The target is a CPCC family cysteine-rich protein from Bacillales.

Target sequence: MQREKCPCCGFPTLDERGGYDICELCNWEDDGQDDLYADEVWGGPNGDYSLTEARRNFNKHLIMYRDNINILSQTDKKLKPKRS

Starting antibody Fv, numbered sequentially along each chain: VH: EVQLQESGPSLVKPSQTLSLTCSVTGDSVSSRQWSWIRKFPGNKLEYMGYINYSGGTGYHPSLKSRISITRDTSKNQYYLQLNSVTTEDTATYYCARTYGPYWGQGTSVTVSS VL: DIVLTQSPATLSVTPGDSVSLSCRASQSVNRALHWYQQKSHESPRLLIKYIDQSMSGIPSRFSGSGSGTDFTLSINSVETEDFGMYFCQQDYGNLFTFGGGTKLEIK

Co-folded model of the target and the binder:
């Protein structure tokens, strides 16, 4: 069964888009944001940051410290990145 | 699939404490934010408060002095306590996951002498 | 507090009519405006999230529109199963609020 890609991390971790599933890799709770609205802060389960900010935080962590993608899902579950 | 079910008394006397339980299946109480909502006679809905994934709470200002939302993660349940009830607290009470479509069926509570 | 004002309070229609339900916010709620349906003896059902994003399984006759402070739920060709209460809800502010509701009833 083919899974949908998480809009934050790009990995196929969701059963459907926009269903409030939590991505097991990056902890994004998918409220349906996509590229069209990525720069907007929607609020809701992902708090004060936009999808663009969430993507940057995920990519920066992987670039800076780890080649193991799962570290964010284990150490940062439900963490909200500091707002810039 | 996520399911929520409210339980508790249907009749409470004025000045007593209303205590309700929400039992959650298909999701973890410790992983999400959970809310209590009530519907008054006349179809007005009021967001009462929430408990988040770290156990922190937020409450409607008009209820702050007498509301408490708690959880027991080992039972996968969260709770509402509303102290010093009056007849104005008569309502249908819902538990819900704060974000998303998941609501309990609701439980009717009457506050009467 | 962000006040949501719904109008009209009651809509009496015949099945097959198309209707629009209004929700106006006292200040901007950005995209955090959602629509619920509640039928007698049921819990609220989320129809539309974030202004115009339909939930899975919601009939295509339901649609949402608007921006900022003025929002609309449209029902194209009302079915008998659609009668009941409709609420808008915002979760932009620190205190989540609901509109007063619109009752959709058979004429």
């Amino acid at each position: 069964m083919q899974r949908e890609k998480c809009p934050c991390c790009g990995f196929p971790t969701l059963d459907e888009r926009g269903g409030y599933d939590i991505c097991e890799l990056c902890n994004w709770e998918d409220d349906g944001q996509d590229d069209l609205y990525a720069d907007e802060v929607w609020g809701g389960p992902n708090g004060d940051y936009s999808l663009t900010e969430a993507r940057r935080n995920f990519n920066k962590h992987l670039i800076m410290y780890r080649d193991n993608i799962n570290i964010l899902s284990q150490t940062d579950k439900k963490l909200k990145p500091k707002r810039s | 699939e996520v399911q929520l079910q409210e339980s508790g008394p249907s009749l409470v006397k004025p000045s007593q404490t209303l205590s309700l339980t929400c039992s959650v299946t298909g999701d973890s109480v410790s992983s999400r934010q959970w809310s209590w909502i009530r519907k008054f006679p006349g179809n007005k809905l009021e967001y009462m408060g929430y408990i988040n994934y770290s156990g922190g709470t937020g409450y409607h200002p008009s209820l702050k002095s007498r509301i408490s939302i708690t959880r027991d993660t080992s039972k996968n349940q969260y709770y509402l306590q509303l102290n010093s009830v009056t007849t104005e607290d008569t309502a249908t009470y819902y538990c819900a996951r704060t974000y998303g479509p998941y609501w309990g069926q609701g439980t009717s509570v009457t506050v009467s002498s | 507090d962000i006040v949501l004002t719904q109008s009209p309070a009651t809509l009496s229609v015949t099945p097959g009519d198309s209707v629009s339900l209004s929700c106006r916010a006292s200040q901007s709620v950005n995209r955090a405006l959602h629509w619920y349906q509640q039928k007698s003896h049921e819990s609220p059902r989320l129809l539309i999230k974030y202004i115009d994003q339909s939930m899975s399984g919601i009939p295509s006759r339901f649609s949402g529109s608007g921006s900022g402070t003025d929002f609309t739920l449209s029902i194209n060709s009302v079915e008998t199963e659609d009668f009941g209460m409709y609420f808008c809800q915002q979760d932009y502010g620190n205190l989540f609020t609901f509109g007063g509701g619109t009752k959709l009833e058979i004429k």

All the structures and binding effects here come from computation, and none has been measured.

## Trial 1: VH Q33E and P101M

Predicted binding improves after VH Q33E and P101M. Position 33 has no steady target contact as either Gln or Glu. In CDR-H3, Pro101 only grazes target Tyr20, and the longer, flexible Met grazes Gly18 as well.

The pose also shifts. VH Arg32 leaves target Ile22 and Glu29 for a salt bridge with Asp21, and VH Tyr53 stops packing on target Lys78. The gain may come from this resettling, though neither mutation can be credited alone. Both are carried forward.

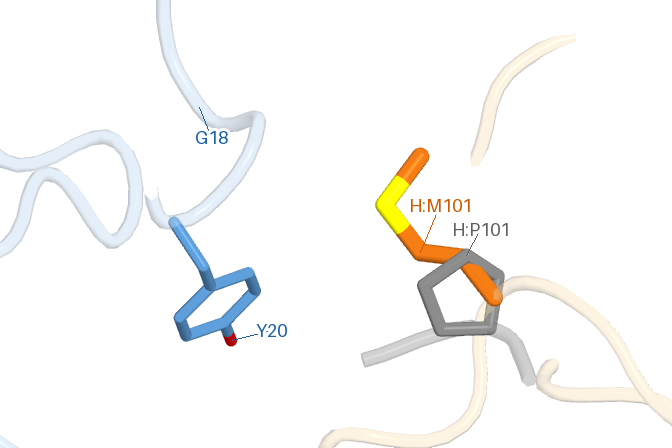
VH P101M beside target Gly18 and Tyr20, with the old side chain in gray, the new one in orange and target residues in blue. Dashes in these pictures mark polar contacts in a single prediction; the discussion ignores those that don't recur across predictions.

## Trial 2: VH N52D and G56D

With VH N52D and G56D, the binder is likely on par with the running best. Both CDR-H2 positions start with only glancing contacts. In a shifted pose, Asp52 brushes target Lys82 and Asp56 forms a salt bridge with it. Target Arg83 gains a salt bridge with VH Glu33 and packing from VH Tyr50 and VL Phe96.

Acids suit this basic stretch, but exposed salt bridges may barely repay the cost of shedding water. The pair is not kept.

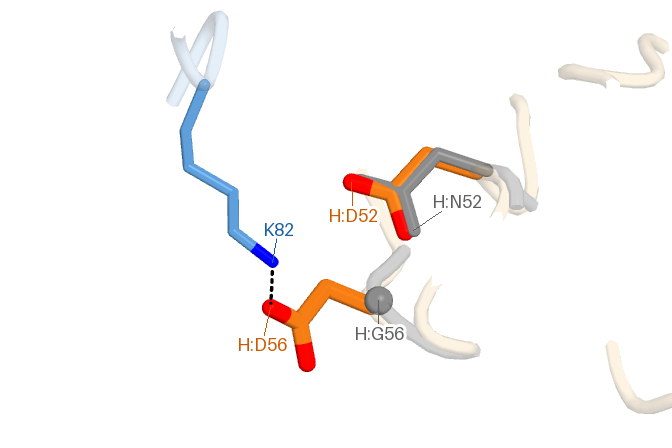
VH N52D and G56D near target Lys82, with the old binder laid onto the new pose.

## Trial 3: VH Y59W and VL Y50L

For the variant with VH Y59W and VL Y50L, binding probably deteriorates sharply, and no reliable pose emerges. VH Tyr59 has no steady target contact, whereas VL Tyr50, in CDR-L2, hydrogen-bonds to target Asp31 and packs on Asp31 and Trp42. Leucine has neither the ring nor the hydroxyl, making it the likelier cause, although the tryptophan may contribute. Both are discarded.

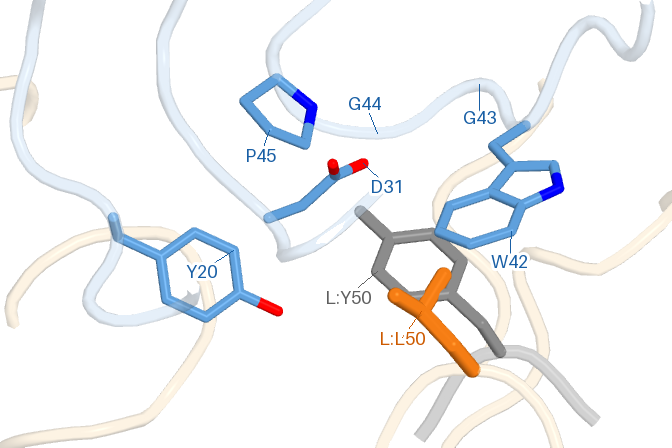
VL Y50L among target Tyr20, Asp31, Trp42, Gly43, Gly44 and Pro45.

## Trial 4: VH R32H and G56D

The binder now takes VH R32H and G56D, and the prediction is stronger binding. In CDR-H1, Arg32 hydrogen-bonds to the backbone of target Gly19 and forms a salt bridge with Asp21. The compact His32 makes just a hydrogen bond to Asp21. Asp56 has no steady contact, where glycine brushed target Pro81.

VH Glu33, VH Tyr50 and VL Phe96 again gather around target Arg83. That also happened in trial 2 without a gain, so it cannot be the whole explanation. Both mutations join the running best.

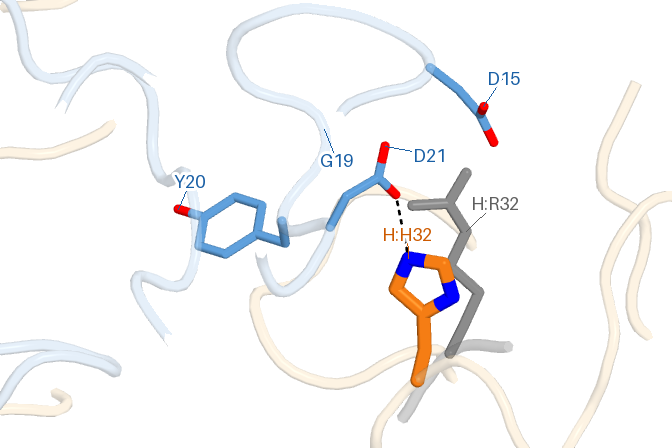
VH R32H with target Asp15, Gly19, Tyr20 and Asp21.

## Trial 5: VH Y53K

Against the running best, VH Y53K is a predicted loss. Tyr53 packs on target Ile22, Lys78 and Lys80, while lysine merely brushes Ile22. VL Tyr50 also loses its hydrogen bond to target Asp31. A ring can lie against the hydrocarbon stems of lysines, whereas another positive charge is probably unwelcome among them. Tyrosine stays.

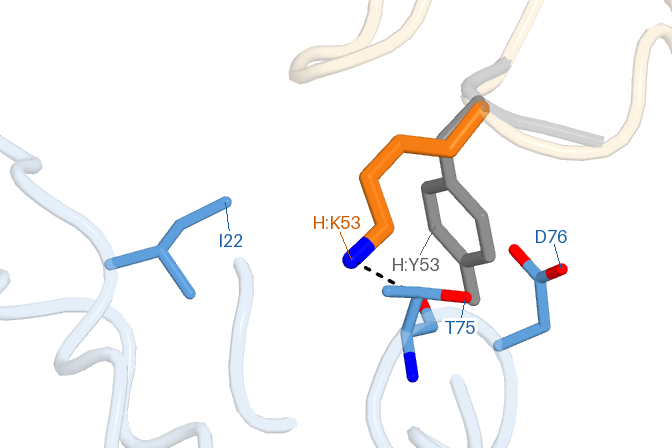
VH Y53K with target Ile22, Thr75 and Asp76, the old binder laid onto the new pose.

## Trial 6: VH Y99S and VL Y50M

Modelled binding falls steeply after VH Y99S and VL Y50M. The variant has no dependable pose, so its contacts are unknown. It gives up two aromatic rings at once: VH Tyr99 on target Tyr20 and Pro45, and VL Tyr50 on target Asp31 and Trp42. Serine is tiny and methionine lacks a flat face, so either could be responsible. Neither is kept.

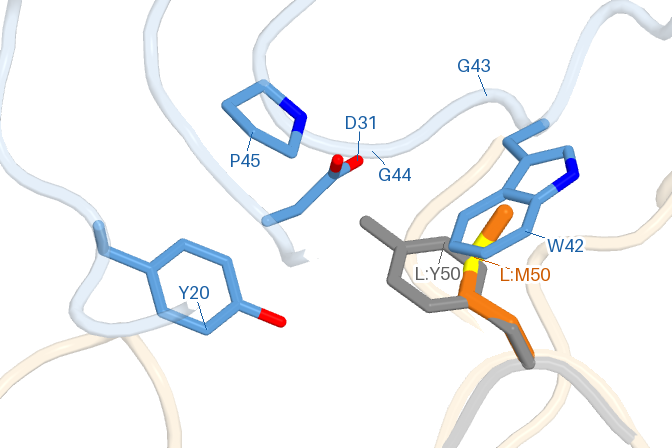
VL Y50M near target Tyr20, Asp31, Trp42 and Gly43 to Pro45, with the variant laid onto the earlier pose.

## Trial 7: VH S31A and VL F96Y

With VH S31A and VL F96Y, the binder is likely looser than the running best. VH position 31 loses only a faint touch on target Lys78. In CDR-L3, Phe96 packs on target Arg83, but Tyr96 makes no steady contact. The added hydroxyl may fit poorly there, though the pairing leaves this unproven. Both are dropped.

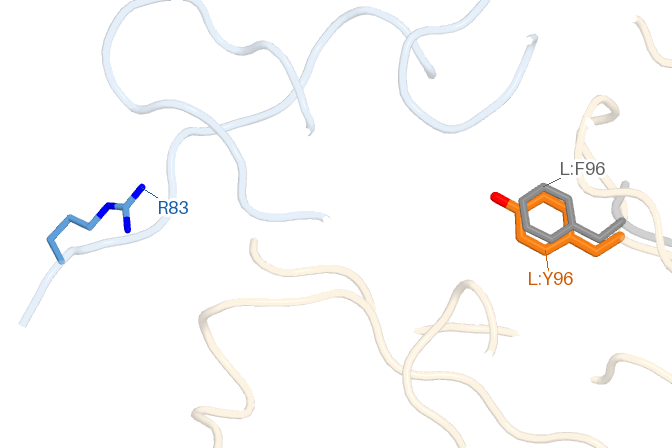
VL F96Y next to target Arg83.

## Trial 8: VL K49M

For VL K49M, binding probably weakens by a large margin. The framework residue Lys49 donates a hydrogen bond to the backbone of target Asp31. Methionine is similar in size but has no charge or donor, and only skims Tyr20 and Asp31. Its neighbour VL Tyr50 switches its hydrogen bond from target Asp31 to Tyr20. The site appears to need a positive, hydrogen-bonding tip, so the mutation is rejected.

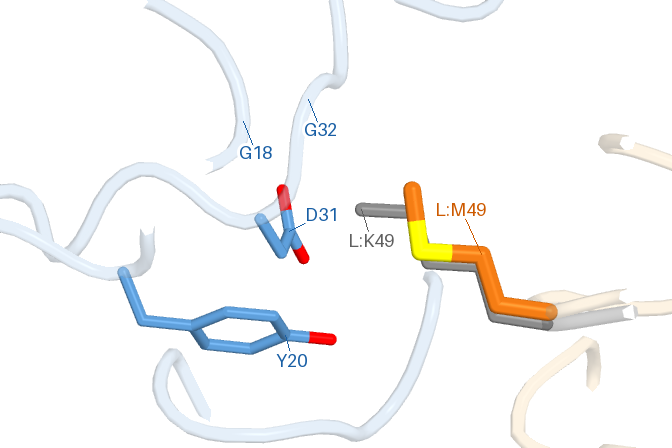
VL K49M with target Gly18, Tyr20, Asp31 and Gly32.

## Trial 9: VL Y50I

Next comes VL Y50I, and weaker binding is predicted. Isoleucine still packs on target Trp42 but loses both the packing and the hydrogen bond with Asp31. Hydrogen bonds from VH His32 to target Asp21 and from VL Ala32 to the Trp42 backbone also disappear.

New contacts from VL Asn30, Lys49 and Asp91 to target Val41, Tyr20 and Gly44, respectively, apparently fail to compensate. This single mutation suggests that hydrophobic bulk cannot stand in for the tyrosine, which stays.

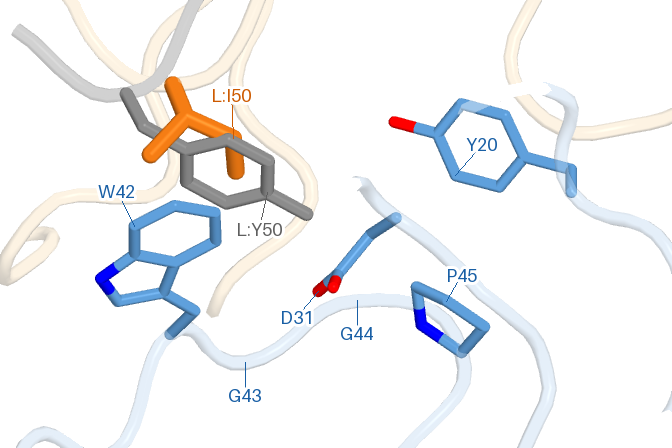
VL Y50I among target Tyr20, Asp31, Trp42, Gly43, Gly44 and Pro45.

## Trial 10: VL K49R

Compared with the running best, VL K49R is a computed gain. Lysine's bond to the target Asp31 backbone gives way to hydrogen bonds with the Gly18 backbone and Tyr20, plus packing on Gly18. Arginine keeps the charge, and its broad guanidinium group can reach several partners at once.

VL Tyr50 switches from target Asp31 to Tyr20 just as it did with K49M, so the difference probably lies in the arginine itself. It is carried forward.

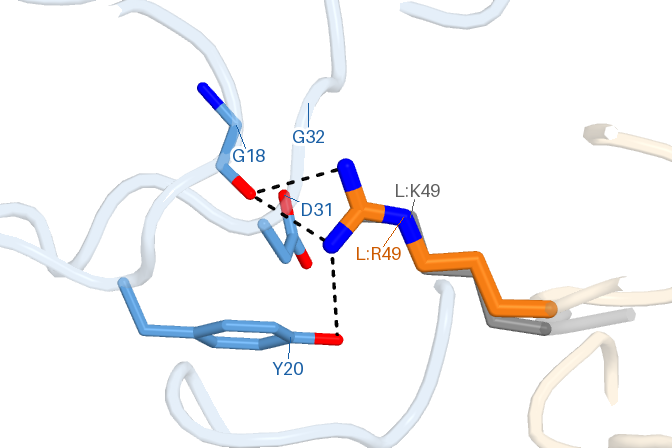
VL K49R with target Gly18, Tyr20, Asp31 and Gly32.

## Trial 11: VH S31R and S54D

Predicted binding remains comparable after VH S31R and S54D. Neither serine has a steady contact here. Arg31 forms a salt bridge with target Asp15 and Asp54 grazes Lys78, while VL Ala32 loses its packing on target Gly43. The charges are complementary but seem to add little at the rim of the interface. The running best stands.

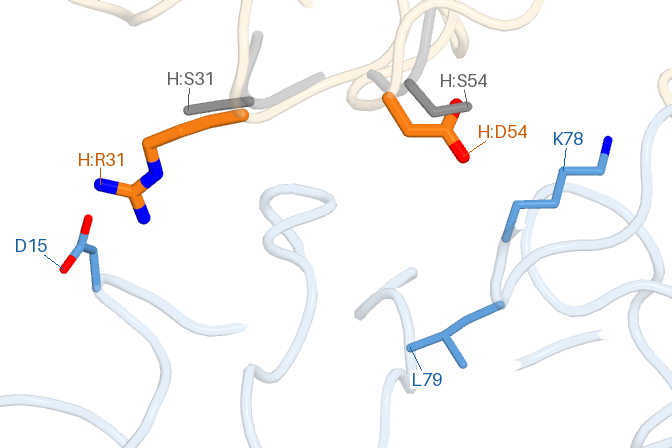
VH S31R and S54D with target Asp15, Lys78 and Leu79.

## Trial 12: VH R97Q and Y99W

With VH R97Q and Y99W, the binder is likely far looser than the running best. In CDR-H3, Arg97 hydrogen-bonds to the backbone of target Gly19, while the shorter, neutral glutamine only brushes Tyr20. Trp99 keeps tyrosine's packing on target Tyr20 and Pro45, adds Gly44 and hydrogen-bonds to Glu29.

VL Arg49 gains packing on target Tyr20, but VH His32 loses its bond to target Asp21, VL Tyr50 its bond to Tyr20, and VL Ala32 its packing on Gly43. Removing the arginine, inserting a bigger ring, or both may unsettle this network. Neither is kept.

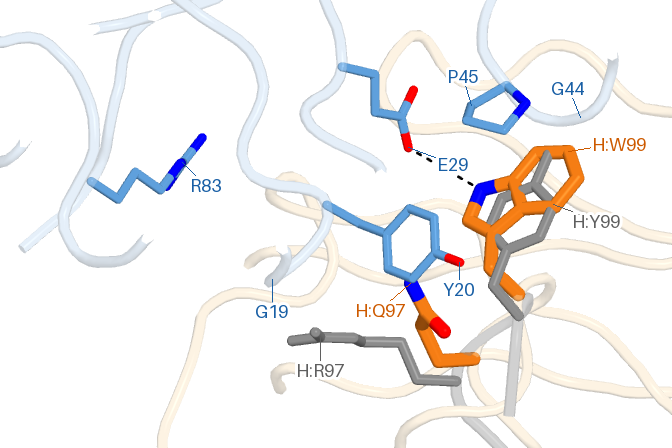
VH R97Q and Y99W with target Gly19, Tyr20, Glu29, Gly44, Pro45 and Arg83.

## Trial 13: VH G58A and VL Y92N

For the variant with VH G58A and VL Y92N, binding probably improves. VH position 58 has no steady contact before or after. In CDR-L3, Tyr92 skims target Gly43, and Asn92 skims Gly43 and Gly44. These contacts do not explain the gain, although alanine might stiffen CDR-H2, or a smaller residue might sit better beside the glycines. Both are carried forward.

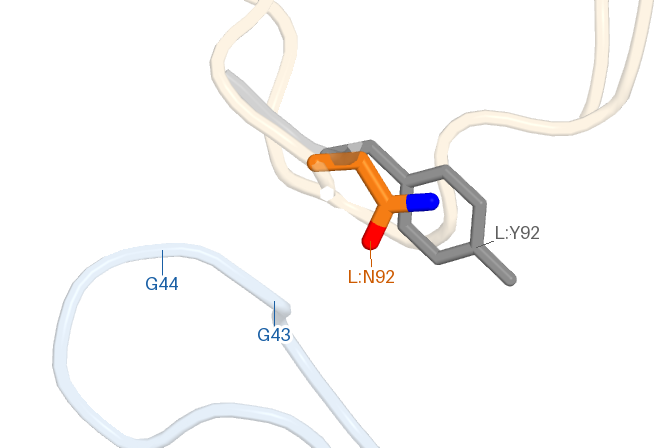
VL Y92N beside target Gly43 and Gly44.

## Trial 14: VH Y99W and M101V

The binder receives VH Y99W and M101V, and binding is expected to suffer. Tyr99 now hydrogen-bonds to target Arg83 as well as packing on Tyr20 and Pro45. Tryptophan trades that bond for one to Glu29 and adds packing on Gly44 and Arg83, while VL Asn94 picks up target Ser84. Val101 keeps methionine's contact with target Tyr20 but loses Gly19.

Trp99 has now added contacts in two variants without a predicted benefit, though never on its own. Both mutations are dropped.

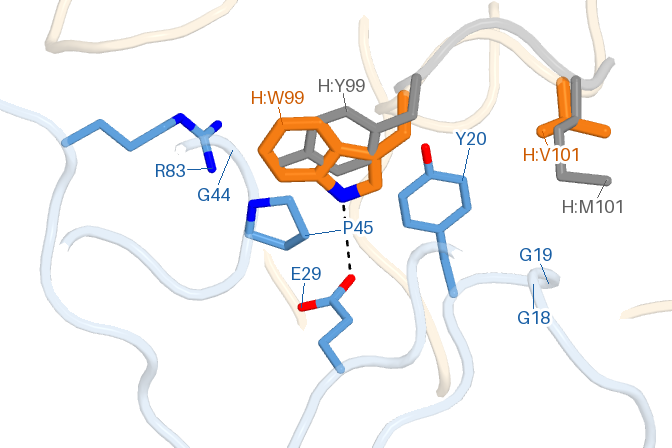
VH Y99W and M101V with target Gly18, Gly19, Tyr20, Glu29, Gly44, Pro45 and Arg83.

## Trial 15: VH Y53F

Set against the running best, VH Y53F is a wash in the prediction. Phenylalanine loses tyrosine's hydrogen bond to the target Lys80 backbone, but still packs on Ile22 and Lys80 and adds Glu29. Together with Y53K, this suggests that the ring matters more than the hydroxyl. Tyrosine is retained.

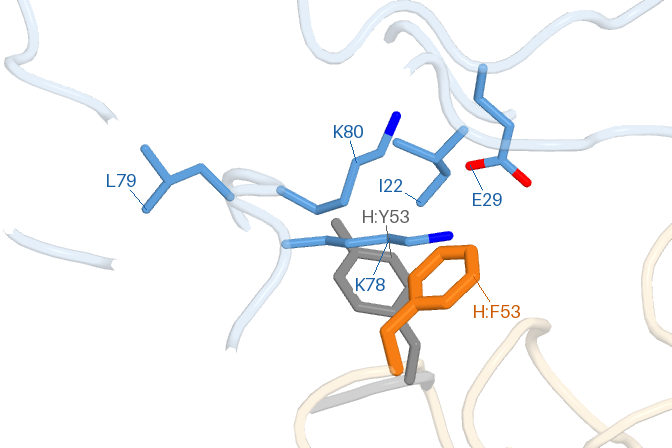
VH Y53F with target Ile22, Glu29, Lys78, Leu79 and Lys80.

## Trial 16: VH S31R

Computed binding stays about the same after VH S31R alone. Serine grazes target Ile22, and arginine grazes Ile22 and Asp15 without the salt bridge of trial 11. With or without that bridge, arginine here brings no apparent benefit, and it is not kept.

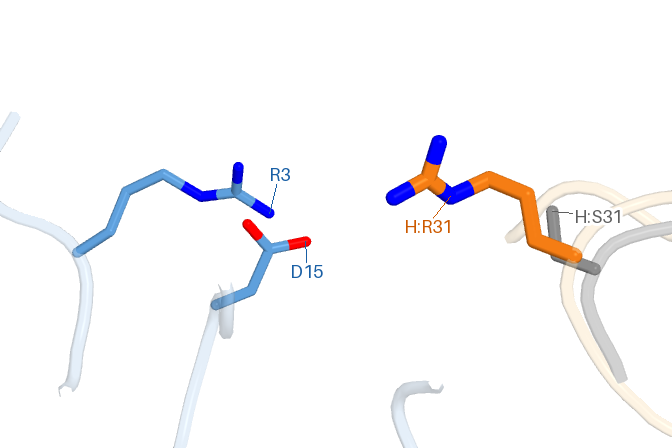
VH S31R with target Arg3 and Asp15.

## Trial 17: VH D56T and VL G93S

With VH D56T and VL G93S, the binder likely matches the running best. VH Asp56 packs on target Lys82 and VL Gly93 brushes Arg83, while neither replacement makes a steady contact. Those outlying contacts seem dispensable, and the running best is unchanged.

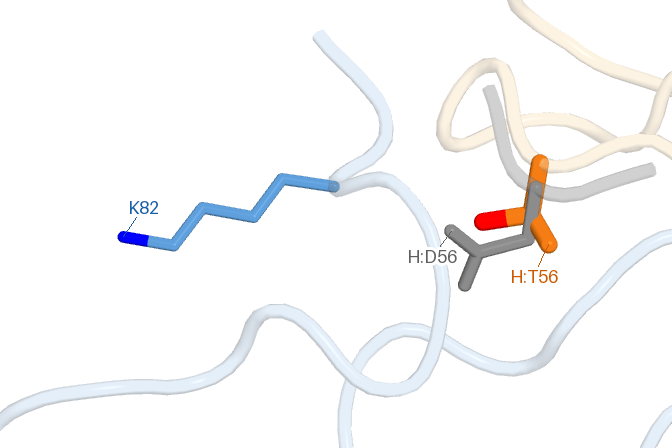
VH D56T near target Lys82.

## What the target wants

The best design comes from trial 13 and carries VH R32H, Q33E, G56D, G58A and P101M with VL K49R and Y92N. It has a confidently modelled interface and is predicted to bind far better than the start.

Final sequence: VH: EVQLQESGPSLVKPSQTLSLTCSVTGDSVSSHEWSWIRKFPGNKLEYMGYINYSGDTAYHPSLKSRISITRDTSKNQYYLQLNSVTTEDTATYYCARTYGMYWGQGTSVTVSS VL: DIVLTQSPATLSVTPGDSVSLSCRASQSVNRALHWYQQKSHESPRLLIRYIDQSMSGIPSRFSGSGSGTDFTLSINSVETEDFGMYFCQQDNGNLFTFGGGTKLEIK

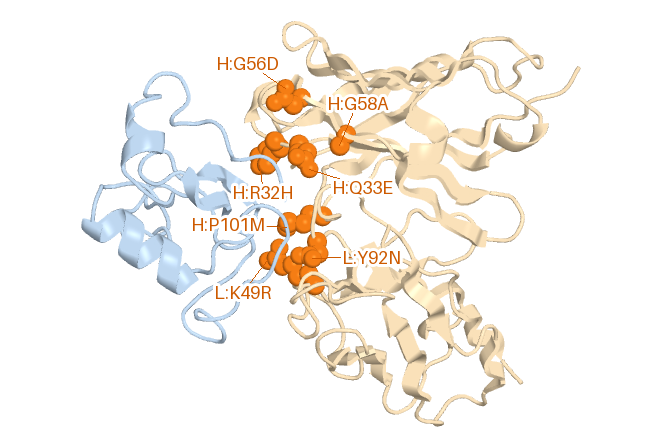
The final complex, with the target in pale blue, the binder in pale orange and side chains that differ from the start as orange spheres.

The predictions favor a binder that surrounds target Gly18 to Asp21, above all Tyr20. The clearest preferences are a positive hydrogen-bond donor at VL 49, with arginine ahead of lysine, and tyrosine at VL 50, which links target Tyr20, Asp31 and Trp42. Paired mutations support, less directly, VH His32 at Asp21, Arg97 at the Gly19 backbone, and Tyr99 and Met101 against Tyr20.

On one flank, VH 53 calls for an aromatic ring, Tyr or Phe, against target Ile22 and Lys80. Target Arg83 is held by VH Glu33, Tyr50 and Tyr99, and phenylalanine looks the safer choice at nearby VL 96. On the other flank, VL Asn30, Arg31, Ala32 and Gln53, none of them varied, cover target Tyr37 and Glu40 to Gly43.

The predictions argue against methionine at VL 49, aliphatic residues at VL 50, lysine at VH 53 and, more tentatively, replacing VH Arg97 or resizing VH Tyr99. Extra charge pairs at the rim offer little expected gain.